# Shaping a minibinder against a GntR family regulator

A tyrosine on the amino-terminal loop of the target, a GntR family transcriptional regulator from Porphyromonadaceae, marks one end of the binding site. From there the site runs across aromatic and aliphatic side chains to a charged rim. The binder is a helical protein of 94 residues. All structures and binding effects described here are computed, not measured in a laboratory.

Target sequence: MAYINVGFTYIIDYICEGILTGRFPEGERIPSVRDMAVLMQVAPNTVVHAYDKLSQRELIHTQRGVGYYITPGAFESVLAQRRKVFHEETVPQFKRDARLLGITPDELRELLEL

Starting binder: SPPPFSPAEREELLRRARAILEEFEREAERIVARGEGAEEELARLEERLFRLFMAFVDILVPRWSDESIALAREIFGILQQAAERIDRARERLQ

This is the structural model for those sequences.
Amino acid sequence: MAYINVGFTYIIDYICEGILTGRFPEGERIPSVRDMAVLMQVAPNTVVHAYDKLSQRELIHTQRGVGYYITPGAFESVLAQRRKVFHEETVPQFKRDARLLGITPDELRELLEL
Amino acid sequence: SPPPFSPAEREELLRRARAILEEFEREAERIVARGEGAEEELARLEERLFRLFMAFVDILVPRWSDESIALAREIFGILQQAAERIDRARERLQ
């Protein structure tokens, strides 16, 4: 679809979230490049790039002549990566924003429902 | 694995896609006719179409099968028509 276009990063994030939520269980098959291109309305090359990145991260693998599968251990790998990003990027950015906005410790406790 | 889409489920999803097309045709015409702020309104309409597209993806991908690929082609063909209405409206403003 020429008028709706997602980038390969969206496909990567969608698969990774699915691994964490159980939408894509370890050892299960995922759509082929061709089928995912239809489902995401992107060029096949966009899916190829996304699947290459996922494969490099050992989150998916191919069985030649059969298709792509979620690699055993992918759940823990994605979880570990998401926790790392949370601690190294998300929390520091939140703290910077809170300081800039003058958010008091009491306001912060209330926002987090602590 | 999730079960295939039933005939009733397929018809309901197609009905929703067609309703989206009809609504977006009306909205694009309304936006062009008003003129003021049209480019920004068309951009918001386009963003809404993208979110609706993603909602269909969230329904279709987890229940992926040979049958759901054919359904996906039908649904997204309809949504493509909605996108074309937005593009046509944008061209009329230029």

The binder meets the target through its second and third helices and the loop between them. Below, residues numbered up to 41 belong to the target, and those from 46 upward to the binder. Each design makes one change to the parent, the best design so far.

## The flanks of the interface

The first design changes valine 61 to phenylalanine in helix 2, where the valine rests against target Tyr14, Phe24 and Leu39. It ranks worse than the parent. No reliable bound arrangement emerges, so crowding by the large ring is only a possible explanation.

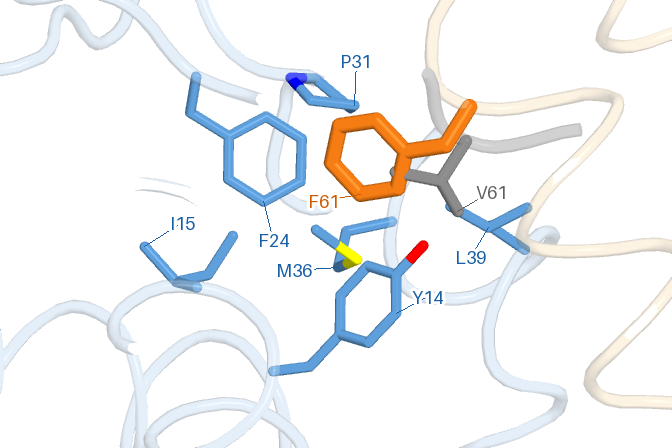
Valine 61 to phenylalanine near target Tyr14, Phe24 and Leu39, with the old side chain gray, the new one orange and target residues blue. Here and below, any dashes link polar atoms that lie close in one sampled model; the text goes by what most predictions agree on, which may be fewer bonds.

Earlier in helix 2, the change of glutamate 46 to aspartate shortens a residue with no stable target contact. This design is predicted to bind worse. Its placement is uncertain and contacts offer no explanation, although aspartate generally suits helices less well.

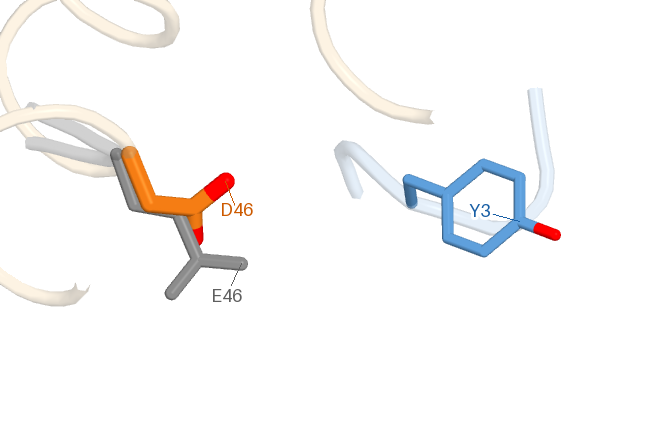
Glutamate 46 to aspartate near target Tyr3, with the variant laid onto the parent's pose.

In helix 3, arginine 73 to isoleucine replaces a side chain lying against target Val38. The design comes out behind in the prediction. The complex cannot be modelled confidently, but a branched, nonpolar residue may be ill suited to this edge.

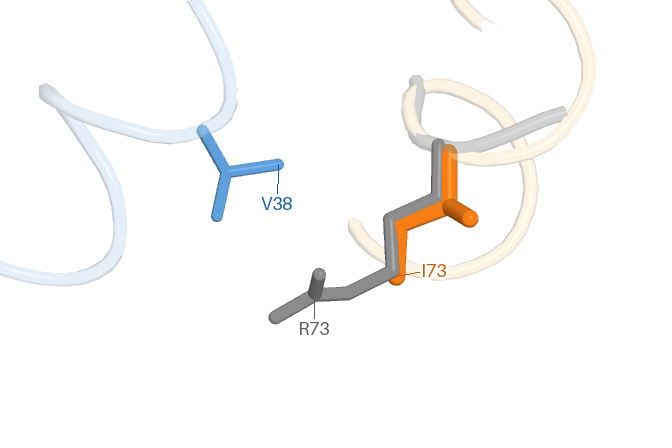
Arginine 73 to isoleucine beside target Val38.

## Helix 2 and the target's tyrosines

Changing phenylalanine 53 to histidine alters a ring that touches target Ile4, Met40 and Gln41. The design ranks far better and becomes the parent. His53 still contacts Ile4 and Gln41, settles against Tyr3, and forms hydrogen bonds to Tyr3 and the backbone of Leu39. Nearby, binder Leu49, Phe50 and Met54 gain contacts, while Val57, Val61 and Trp64 lose some. Histidine probably succeeds by keeping a flat ring while satisfying polar groups that phenylalanine cannot.

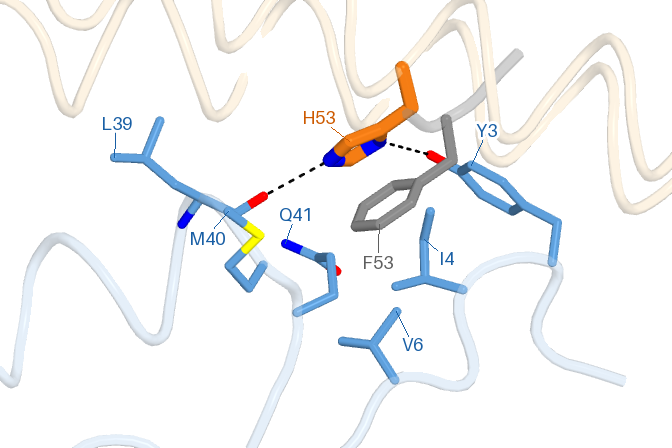
Phenylalanine 53 to histidine among target Tyr3, Ile4, Leu39 and Gln41.

One turn away, phenylalanine 50 to asparagine replaces a ring spanning target Ile4, Val6 and Tyr10. The change is expected to reduce affinity. Asn50 reaches only Ile4, and His53 loses its backbone hydrogen bond. A small amide apparently covers too little of this hydrophobic patch.

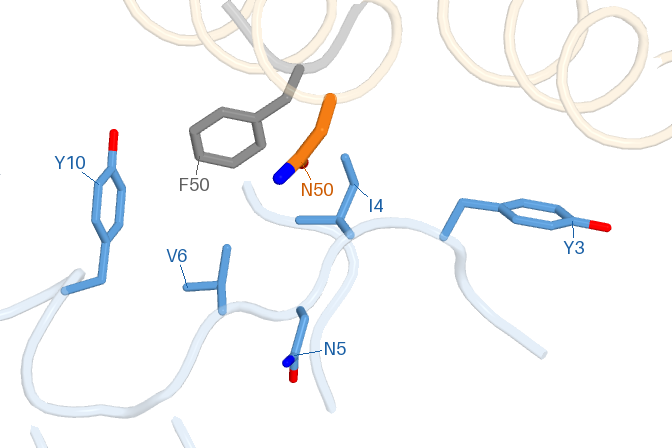
Phenylalanine 50 to asparagine near target Ile4, Val6 and Tyr10.

The next design changes valine 57 to alanine, at a position nestled against target Tyr14 and Leu39. It comes out far behind in the prediction. Alanine only grazes these residues and Met40, and the bond from His53 to Leu39 again disappears. Removing two methyl groups likely leaves the center loosely filled.

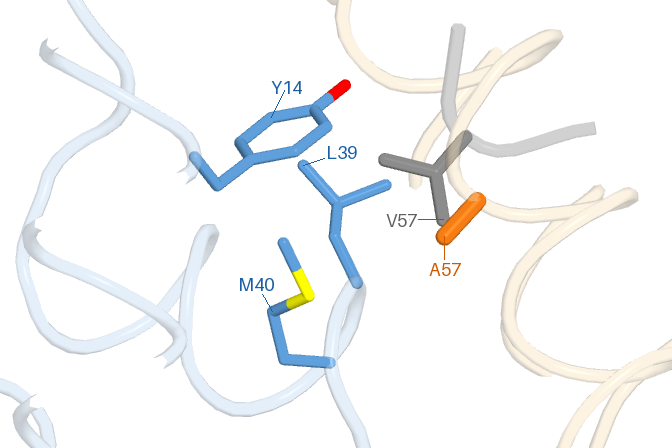
Valine 57 to alanine facing target Tyr14, Leu39 and Met40.

In the current parent, binder Glu46 touches target Tyr3. Changing glutamate 46 to glutamine leaves the ranking about the same, and the parent is kept. Glutamine just brushes Ala2 and Tyr3, suggesting that the charge matters little when side-chain length is preserved.

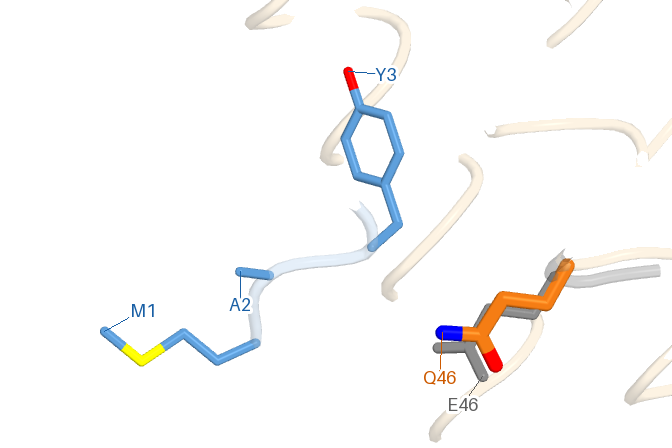
Glutamate 46 to glutamine near target Met1, Ala2 and Tyr3.

Methionine 54 to valine shortens a side chain that reaches target Ile4, Tyr10 and Met40. The design is predicted to bind far worse. Valine makes only glancing contact with Tyr10, and binder Phe50 loses that tyrosine too. Methionine's flexible reach seems necessary to fill this space.

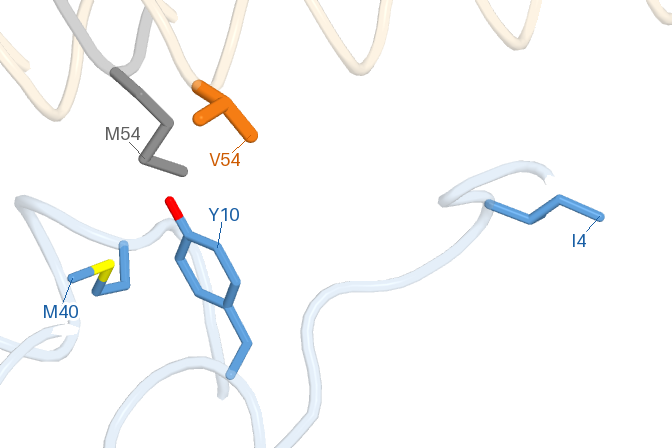
Methionine 54 to valine among target Ile4, Tyr10 and Met40.

Binder Asp58 forms a hydrogen bond with target Tyr14 and a salt bridge with Arg23. With the change of aspartate 58 to asparagine, predicted binding is essentially unchanged, so the parent stays. The salt bridge goes, but the hydrogen bond survives and binder Met54 gains contact with Tyr14. The charge thus appears dispensable.

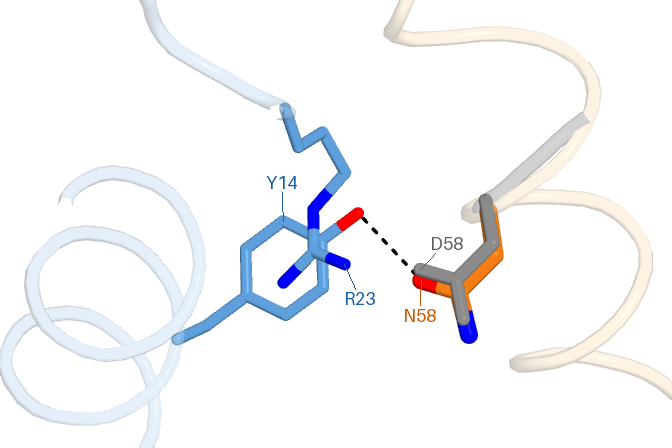
Aspartate 58 to asparagine beside target Tyr14 and Arg23.

Phenylalanine 50 to tyrosine adds a hydroxyl to the ring covering target Ile4, Val6 and Tyr10. This design ranks far worse. Tyr50 keeps Ile4 and Val6 but loses Tyr10, and distant contacts shift, with binder Trp64 losing its hydrogen bond to Asp35. The hydroxyl may fit the patch poorly and displace the binder.

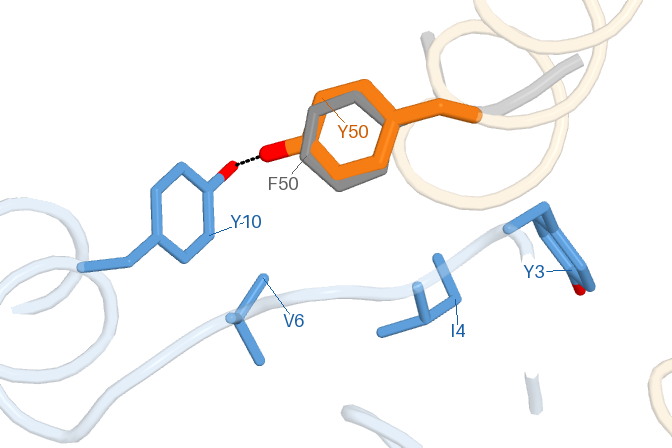
Phenylalanine 50 to tyrosine near target Ile4, Val6 and Tyr10.

## The end of helix 2

Leucine 60 to methionine exchanges a residue leaning on target Leu39. The design comes out level in the prediction and is not carried forward. Met60 has no lasting target contact, and binder Asp66 comes close to the similarly charged Asp35. The leucine's contact evidently contributes little.

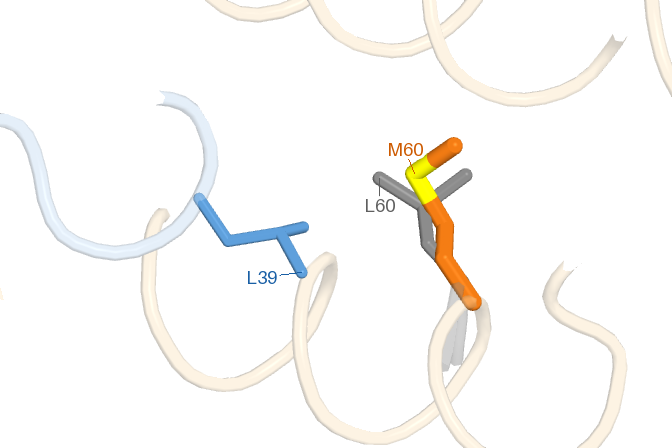
Leucine 60 to methionine beside target Leu39.

Aspartate 58 to leucine returns to the partner of target Tyr14 and Arg23. The change is predicted to diminish binding greatly. There is no dependable model of this complex, but the contrast with asparagine suggests that a polar group able to bond with Tyr14 matters.

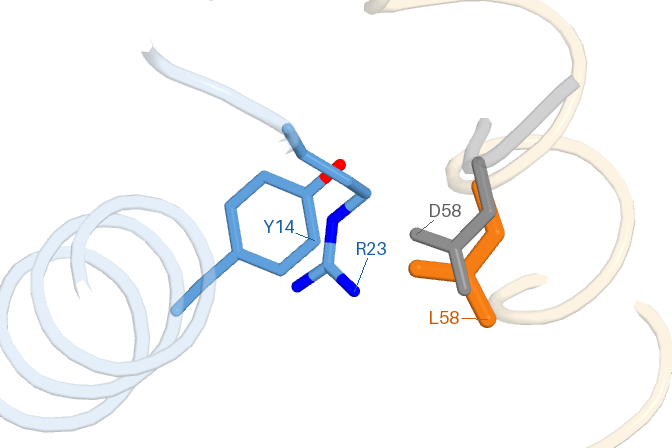
Aspartate 58 to leucine beside target Tyr14 and Arg23.

Valine 61 to isoleucine enlarges a residue now touching target Arg23, Phe24 and Leu39. The design comes out ahead in the prediction and becomes the parent, retaining His53. Ile61 contacts Tyr14, Phe24 and Leu39. One extra carbon plausibly fills a hydrophobic hollow too small for phenylalanine.

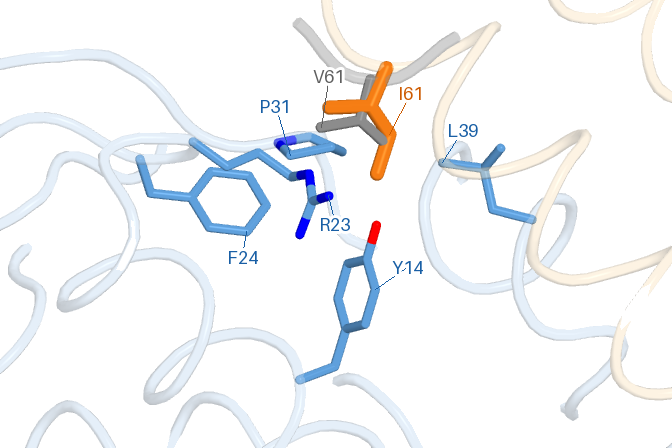
Valine 61 to isoleucine among target Tyr14, Arg23, Phe24 and Leu39.

## Helix 3 and the charged rim

Isoleucine 69 to arginine introduces a charge where the binder touches target Val38. The design ranks about the same and is set aside. Arg69 keeps Val38 and forms a salt bridge with Asp35, but also lies against the positive Arg34. Attraction and repulsion may cancel.

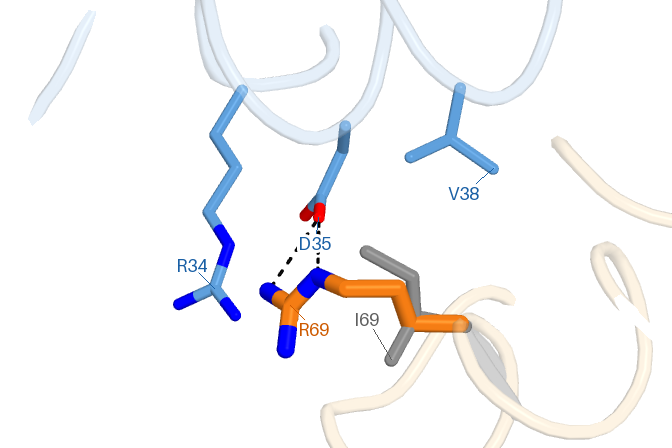
Isoleucine 69 to arginine near target Arg34, Asp35 and Val38.

Arginine 73 to glutamate reverses the charge of a residue that touches target Val38 and sits near Arg34. Expected affinity hardly moves, and the parent stands. Glutamate removes the pairing of like charges but only skims Val38. Given the isoleucine result, this position may prefer a long polar residue of either charge.

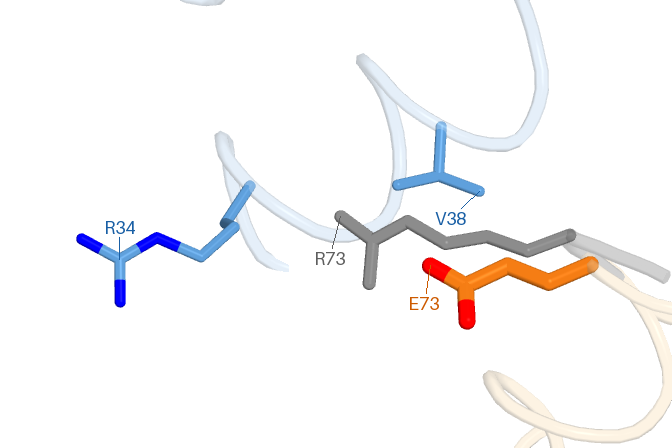
Arginine 73 to glutamate near target Arg34 and Val38.

## The connecting loop and the face of helix 2

Isoleucine 61 to proline alters the side chain seated among target Tyr14, Phe24 and Leu39. A large loss of affinity is predicted. Proline holds no stable contact, binder Leu60 leaves Leu39, and Trp64 separates from Asp35. Lacking a backbone amide hydrogen, proline probably distorts the helix end as well as emptying the hollow.

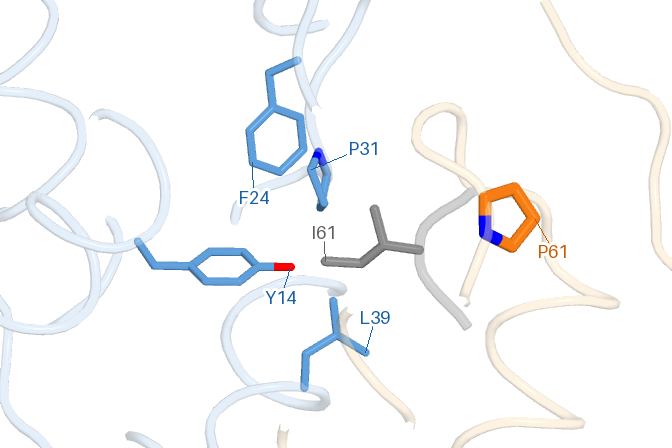
Isoleucine 61 to proline near target Tyr14, Phe24 and Leu39.

Leucine 60 to alanine trims the neighboring residue, which rests on target Leu39. This change is predicted to boost binding and joins His53 and Ile61 in a new parent. Alanine scarcely reaches Leu39, but binder Trp64 trades its own Leu39 contact for Arg29, Ile30 and Pro31. The small side chain may give the loop room that leucine and methionine do not.

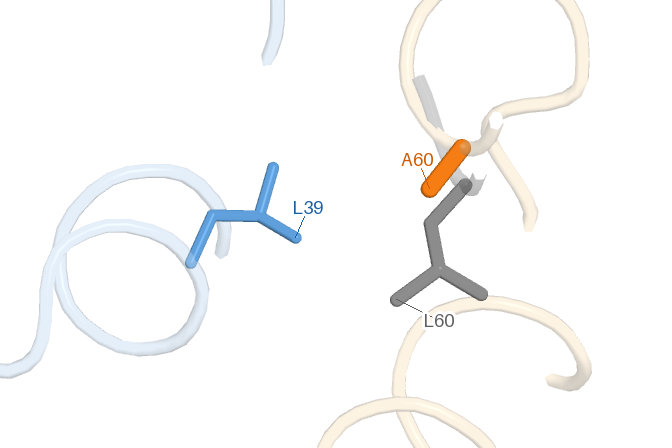
Leucine 60 to alanine beside target Leu39.

In that loop, tryptophan 64 to phenylalanine replaces a ring that lies along target Arg29 through Ser32 and hydrogen bonds to Asp35. The design ranks worse. Phe64 finds no consistent contact, although binder Ile61 gains Pro31. Both the breadth of the indole and its hydrogen bond donor could be missed.

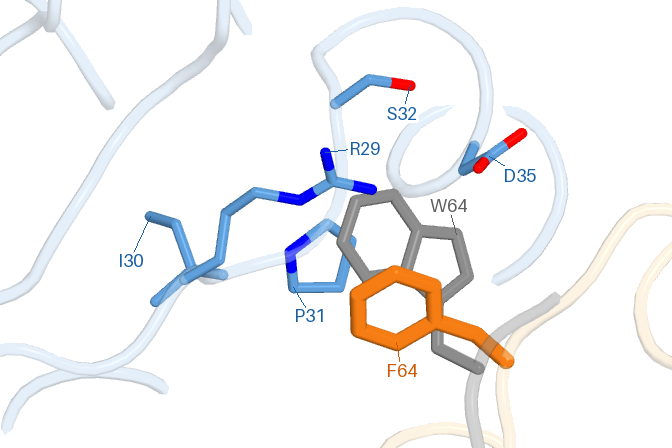
Tryptophan 64 to phenylalanine near target Arg29, Ile30, Pro31, Ser32 and Asp35.

Phenylalanine 50 to methionine puts a flexible chain in place of the ring on target Ile4, Val6 and Tyr10. The prediction places this design behind the parent. Met50 retains Ile4 and Tyr10 but misses Val6, suggesting that shape matters as well as hydrophobicity.

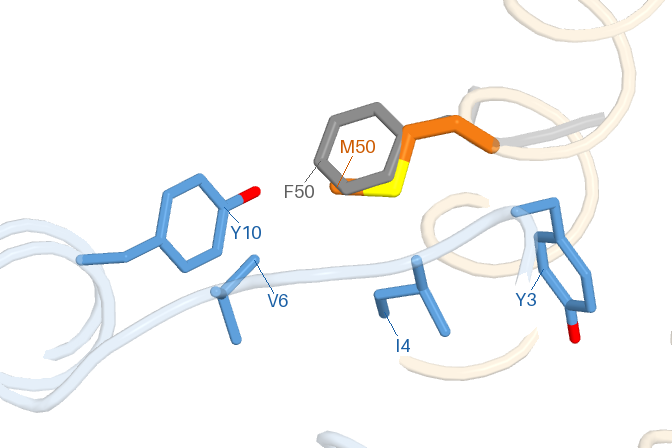
Phenylalanine 50 to methionine near target Ile4, Val6 and Tyr10.

## The whole interface

The best design combines phenylalanine 53 to histidine, valine 61 to isoleucine and leucine 60 to alanine. It ranks far better than the starting binder, and its interface is predicted with confidence.

Final binder: SPPPFSPAEREELLRRARAILEEFEREAERIVARGEGAEEELARLEERLFRLHMAFVDIAIPRWSDESIALAREIFGILQQAAERIDRARERLQ

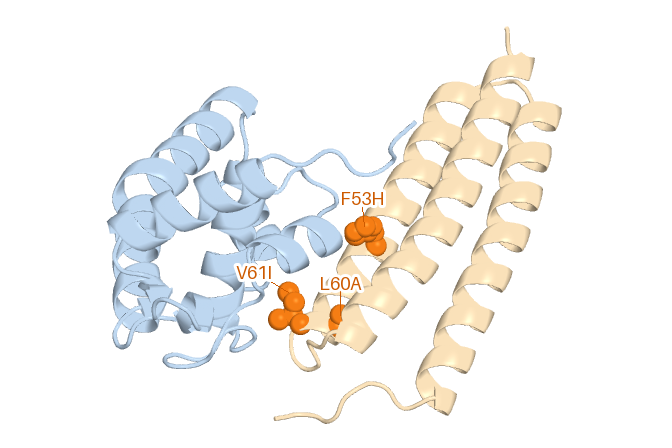
The final complex, with the target pale blue, the binder pale orange and the side chains that differ from the start as orange spheres.

The predictions favor a closely fitted hydrophobic face on helix 2: Phe50 across target Ile4, Val6 and Tyr10, Met54 reaching Tyr10 and Met40, Val57 against Tyr14 and Leu39, and Ile61 beside Phe24. They also favor well-placed hydrogen bonds, from His53 to target Tyr3 and the Leu39 backbone, from aspartate or asparagine at 58 to Tyr14, and from Trp64 to Asp35. A small residue at 60 appears to help that tryptophan settle.

Charge seems to matter less, with long polar residues tolerated at 46 and 73 and arginine at 69. The changes to avoid, according to the predictions, are shortening 46, 54, 57 or 64, putting a polar group or flexible chain at 50, making 58 or 73 nonpolar, and placing a bulky ring or proline at 61.